# Designing an antibody against a putative Fis-like DNA-binding protein

The target is a putative bacterial Fis-like DNA-binding protein: MTQNNLDSLNETKISLRENVAEVMRHYFASLKGEEPCNVYDFFLDEIEEPLLTVVMKYTRNNQSEAARILGVSRGTLRTMLKKFDML

The starting antibody Fv, with heavy (H:) and light (L:) chains each numbered sequentially: VH: QVQLVQSGAEVKKPGASVKVSCKASGYSLTQRSMHWVRQAPGQGLEWMGTISGHRGRINYAQKFQGRVSMTRDTSTSTVYMELSSLRYEDTAVYYCARITPMFGKDDDDDDDDDQHYWGQGTLVTVSS VL: QSVLTQPASVSGSPGQSITISCTGTSSDIGDDNPISWYQQHPGKAPKLMIYEVSNRPSGVSSRFSGSKSGNTASLTISGLQAEDEADYYCFSFGFYNIVVFGGGTKLTVL

Nothing here was measured; every structure and outcome is a computed prediction.

## Trial 1

Problem: Would H:F103L, in CDR-H3, be predicted to loosen the antibody's grip?

Solution: No, the predicted grip tightens, and the mutation is carried forward. Phenylalanine rests against the target's N61 and M86 (target residues take no prefix). Leucine keeps those contacts, reaches M56, and makes backbone hydrogen bonds to Q63 and M86. Its smaller, branched side chain probably lets the loop settle closer.

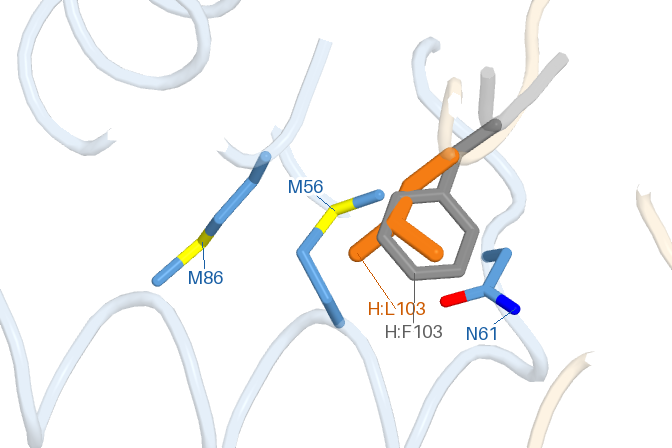
H:F103L near M56, N61 and M86, with the old side chain gray, the new one orange and target residues blue. Only one of the repeated predictions is pictured each time, with dashes for its possible hydrogen bonds; a bond that most other predictions lack is treated as absent in the text.

## Trial 2

Problem: Do H:H54I, H:D106E, H:D109N and H:D111N bring stronger predicted binding than the best design so far?

Solution: No, predicted binding weakens sharply, and no reliable pose emerges. H:H54 had hydrogen-bonded to D45 and touched K83, while H:D109 paired with R74 and R78. The other two lacked stable contacts. Isoleucine's side chain cannot hydrogen-bond and asparagine is uncharged, so either could be responsible.

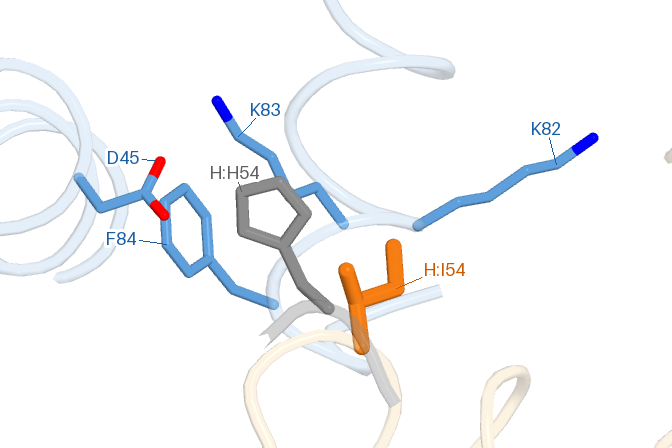
H:H54I with D45, K82, K83 and F84.

## Trial 3

Problem: Would H:Q31Y, H:R55Y, H:T100F and H:D111W together count as affinity-maturing in the model?

Solution: No, they severely erode predicted affinity, leaving the antibody's placement uncertain. H:R55 had formed a salt bridge with D45, whereas the others had little or no contact. The lost charge or the added aromatic bulk may be at fault.

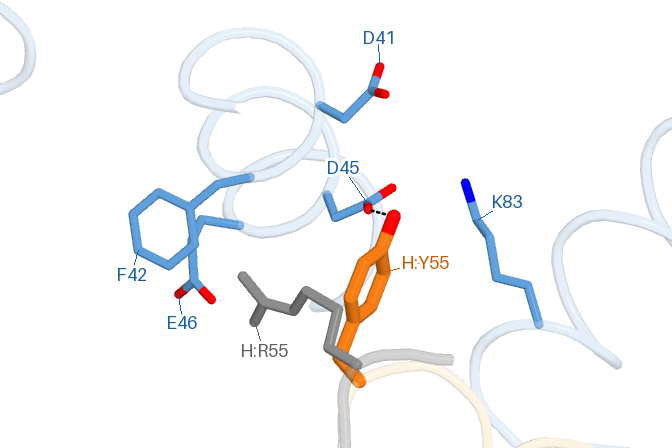
H:R55Y with D41, F42, D45, E46 and K83.

## Trial 4

Problem: Going by the prediction, would you keep or drop H:S52R, in CDR-H2?

Solution: Keep it; predicted binding improves, making this the best design so far. Serine had no lasting contact. Arginine is long enough to form salt bridges with E49 and D85 and lie against F84. That apparently outweighs the loss of H:R57's bridge to E49 and H:R55's packing on D45.

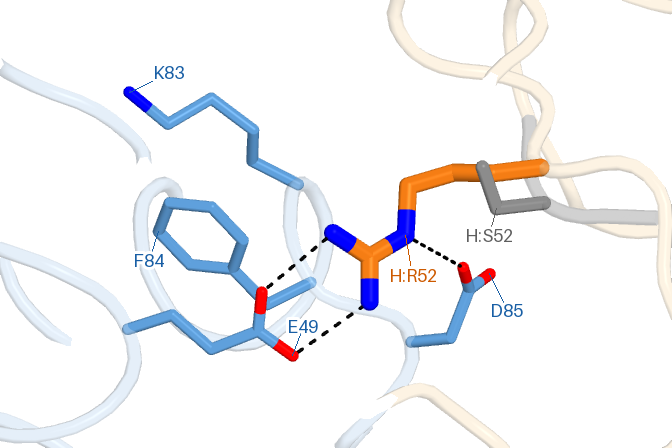
H:S52R with E49, K83, F84 and D85.

## Trial 5

Problem: Consider H:P101Q, L:D31E, L:D32Y and L:Y96F. Do they raise, lower or preserve predicted binding?

Solution: They raise it in the model, and all four are carried forward. H:Q101 still touches M86 and adds a backbone hydrogen bond with D85. In CDR-L1, L:Y32 trades a salt bridge with R60 for broader packing on K57, R60 and N61, plus a backbone hydrogen bond to K57. L:F96 covers P50 as well as E49, while L:E31 makes no stable contact. This trial alone cannot divide the credit.

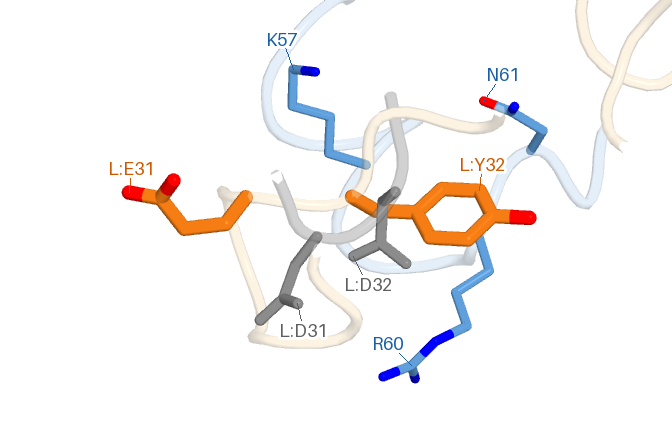
L:D32Y and L:D31E with K57, R60 and N61.

## Trial 6

Problem: If H:D112Q were made in CDR-H3, would the modelled antibody lose its grip?

Solution: No, the predicted grip stays about the same, so aspartate remains. Glutamine gives up the salt bridges with R78 and K82. Such pairs may contribute little when water competes for the charges.

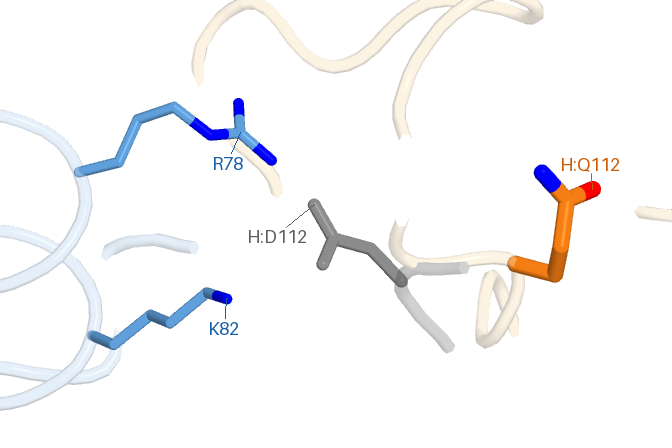
H:D112Q with R78 and K82.

## Trial 7

Problem: Do H:R32K, L:Y32I, L:F93P and L:F95W strengthen predicted binding?

Solution: No, predicted binding weakens. L:I32 loses tyrosine's hold on K57, R60 and N61. H:K32 still hydrogen-bonds to the backbone of L87, but no longer to that of K82. L:W95 preserves the packing on T53 and K57, and L:F93 had only grazed K57. Losing tyrosine is a plausible cause, though it is not isolated.

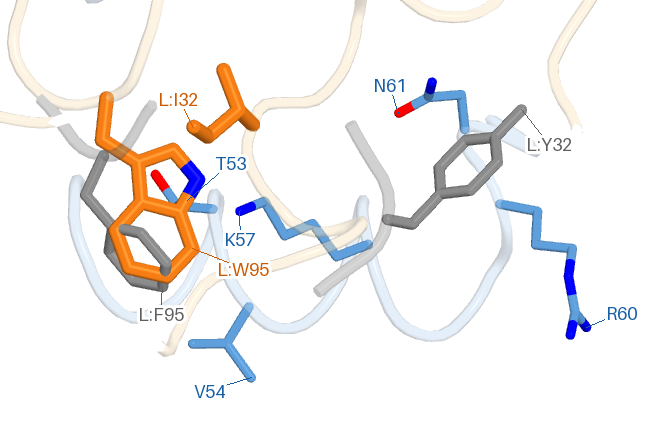
L:F95W and L:Y32I with T53, V54, K57, R60 and N61.

## Trial 8

Problem: Would L:F95L, in CDR-L3, be expected to mature affinity?

Solution: No, predicted affinity stays roughly flat, and phenylalanine remains. The ring lies against T53 and K57 on a target helix, which leucine only brushes. A smaller hydrophobic group seems sufficient.

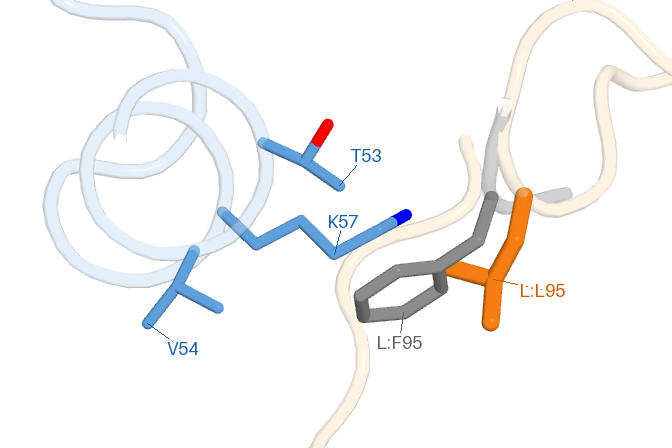
L:F95L with T53, V54 and K57.

## Trial 9

Problem: Would you keep or drop L:F95Q, judging by predicted binding?

Solution: Drop it; predicted binding suffers. Glutamine holds no steady contact with T53 or K57. Since similarly sized leucine is tolerated, the site probably prefers a nonpolar group against threonine's methyl and lysine's hydrocarbon stem.

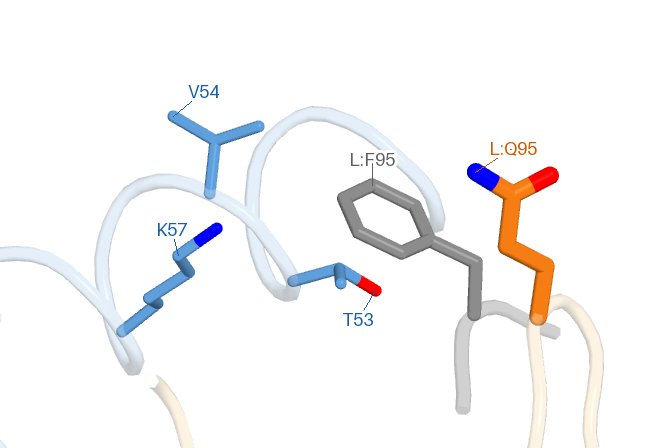
L:F95Q with T53, V54 and K57.

## Trial 10

Problem: Consider H:K105A, in CDR-H3. Does it raise, lower or preserve predicted binding?

Solution: It lowers predicted binding. Both residues merely skim Q63 and L87, so direct contacts do not explain this. The effect may be indirect: H:R32 loses its hydrogen bond to K82's backbone and sits near that lysine's like charge.

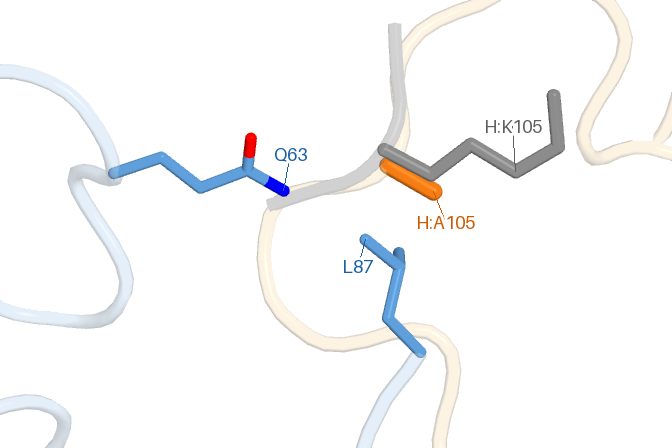
H:K105A with Q63 and L87.

## Trial 11

Problem: Would reverting with H:Q101P cost the antibody grip in the model?

Solution: Yes, the predicted grip loosens. Proline still touches M86, but the backbone hydrogen bond with D85 disappears, as does H:L103's packing on M56. Proline lacks an amide hydrogen and constrains the loop, which may spoil the backbone pairing. This supports a contribution from H:P101Q in trial 5.

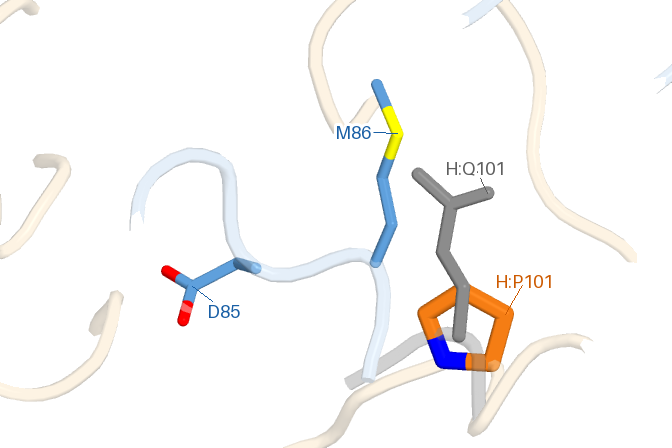
H:Q101P with D85 and M86.

## Trial 12

Problem: Does H:G104L, in CDR-H3, bring stronger predicted binding?

Solution: No, predicted binding weakens greatly. Glycine's backbone hydrogen-bonds to Q63, whereas leucine only grazes N61 and Q63. H:M102 also loses its backbone bond with M86, and H:L103 leaves M56. The loop probably needs glycine's small size or flexibility.

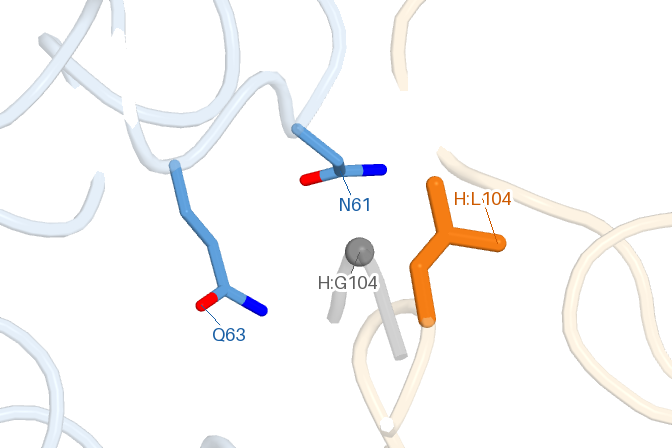
H:G104L with N61 and Q63.

## Trial 13

Problem: Would the model count H:D112M as affinity-maturing?

Solution: No, predicted affinity is about level, so aspartate stays. Methionine exchanges the salt bridges with R78 and K82 for packing on L87. Together with trial 6, this suggests the charge is dispensable.

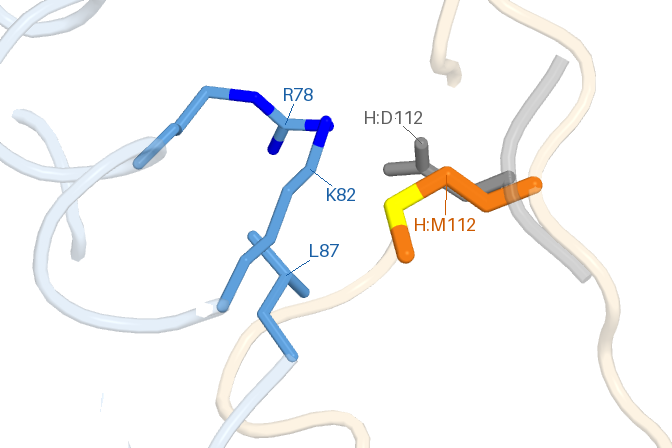
H:D112M with R78, K82 and L87.

## Trial 14

Problem: On predicted binding, would you keep or drop L:N33F, in CDR-L1?

Solution: Either way; predicted binding hardly shifts, and asparagine stays. Asparagine barely reaches K57, while phenylalanine packs against T53 and K57. Losses elsewhere, including L:I29's contact with Y58, may cancel that gain.

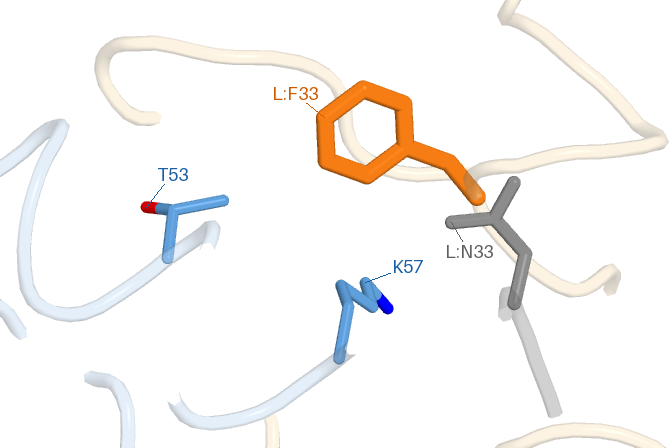
L:N33F with T53 and K57.

## Trial 15

Problem: Consider H:S33M, H:M102E, H:L103Q and L:Y32I. Do they raise, lower or preserve predicted binding?

Solution: They lower it drastically in the model, which finds no dependable pose. H:S33 had hydrogen-bonded to D85, H:M102 and H:L103 had paired with M86's backbone, and L:Y32 had covered K57, R60 and N61. Losing serine's hydroxyl or placing polar groups near M56 and M86 could hurt, but no single cause stands out.

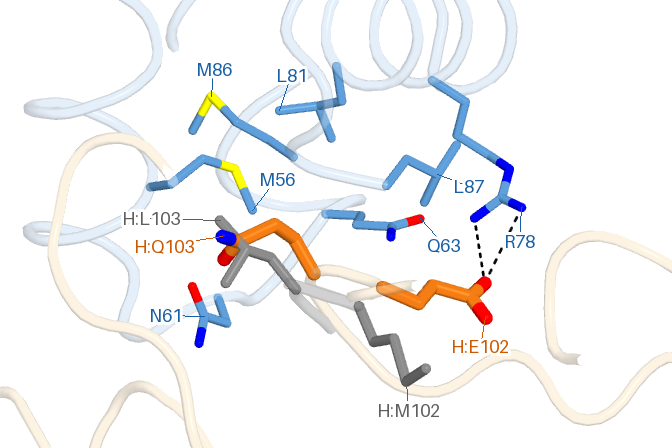
H:L103Q and H:M102E with M56, N61, Q63, R78, L81, M86 and L87.

## Trial 16

Problem: Would L:F96W, in CDR-L3, be predicted to loosen the grip?

Solution: No, the predicted grip is much the same, and phenylalanine is retained. Both rings rest on E49 and P50, so the larger one apparently adds little useful surface.

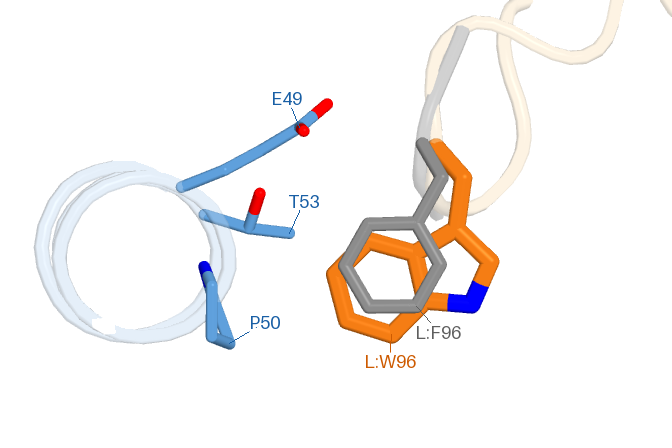
L:F96W with E49, P50 and T53.

## Trial 17

Problem: Do H:R32A, L:P34R, L:F93R and L:F96V bring stronger predicted binding?

Solution: No, predicted binding is far weaker. H:A32 loses the hydrogen bonds to the K82 and L87 backbones, and L:V96 leaves E49 and P50. L:R34 hydrogen-bonds to the backbone from D85 to L87, while L:R93 just brushes D85. The pose shifts, and H:S33 and H:Q101 lose their backbone bonds to D85. The new contacts may come at the expense of better ones, though no mutation is isolated.

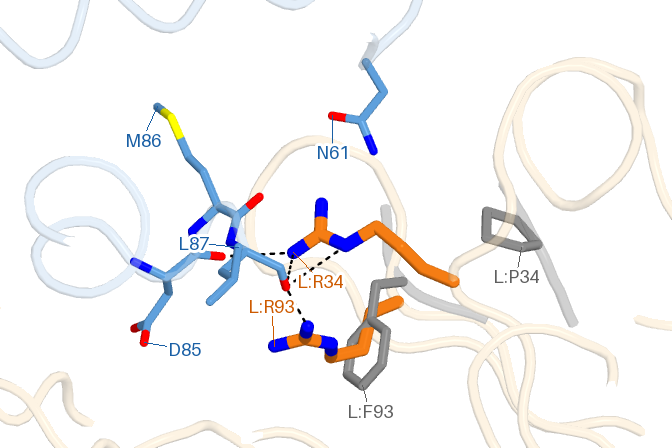
L:P34R and L:F93R with N61, D85, M86 and L87.

## Trial 18

Problem: Would L:N33G be considered affinity-maturing in the model?

Solution: No, it erodes predicted affinity. Asparagine's own contact with K57 is marginal, but with glycine, L:Y32 also loses its backbone bond to K57. Since phenylalanine is tolerated, a side chain here may mainly steady CDR-L1.

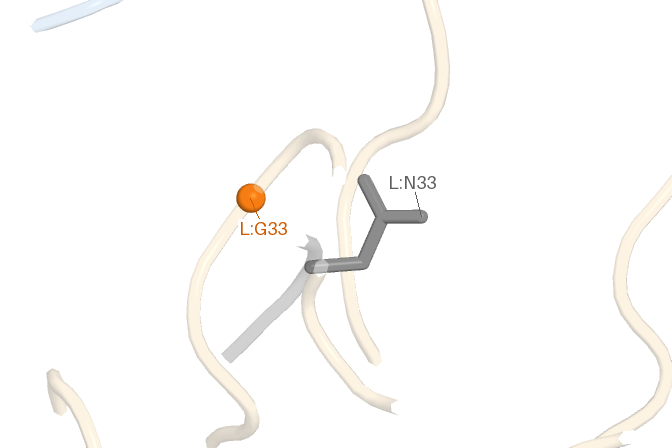
L:N33G, with no target residue close enough to be drawn.

## What this target wants from a binder

The best design overall comes from trial 5 and carries H:S52R, H:P101Q, H:F103L, L:D31E, L:D32Y and L:Y96F: VH: QVQLVQSGAEVKKPGASVKVSCKASGYSLTQRSMHWVRQAPGQGLEWMGTIRGHRGRINYAQKFQGRVSMTRDTSTSTVYMELSSLRYEDTAVYYCARITQMLGKDDDDDDDDDQHYWGQGTLVTVSS VL: QSVLTQPASVSGSPGQSITISCTGTSSDIGEYNPISWYQQHPGKAPKLMIYEVSNRPSGVSSRFSGSKSGNTASLTISGLQAEDEADYYCFSFGFFNIVVFGGGTKLTVL

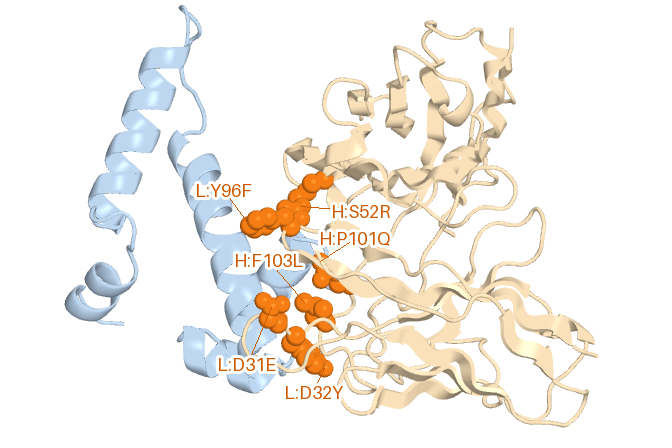
The final complex, with the target pale blue, the binder pale orange and side chains changed from the start as orange spheres.

Its predicted binding is far better than the starting antibody's, with moderate confidence in the interface.

The predictions favor backbone pairing between CDR-H3 and the target's D85, M86 and Q63. That means glutamine over proline at H:101, leucine at H:103 against M56 and M86, and glycine at H:104. They also favor arginine at H:52, bridging E49 and D85. H:R32, H:S33, H:H54, H:R55, H:R57 and H:D109 supply further polar contacts, though none was tested alone.

On the light chain, the predictions favor a hydrophobic residue at L:95 against T53 and K57. The best design also has an aromatic ring at L:96 over E49 and P50, and tyrosine at L:32 across K57, R60 and N61, both introduced within a group. H:112 tolerates losing its charge.

The predictions argue against bulk at H:104, alanine at H:105, glycine at L:33, polar glutamine at L:95, and combinations that strip away established contacts.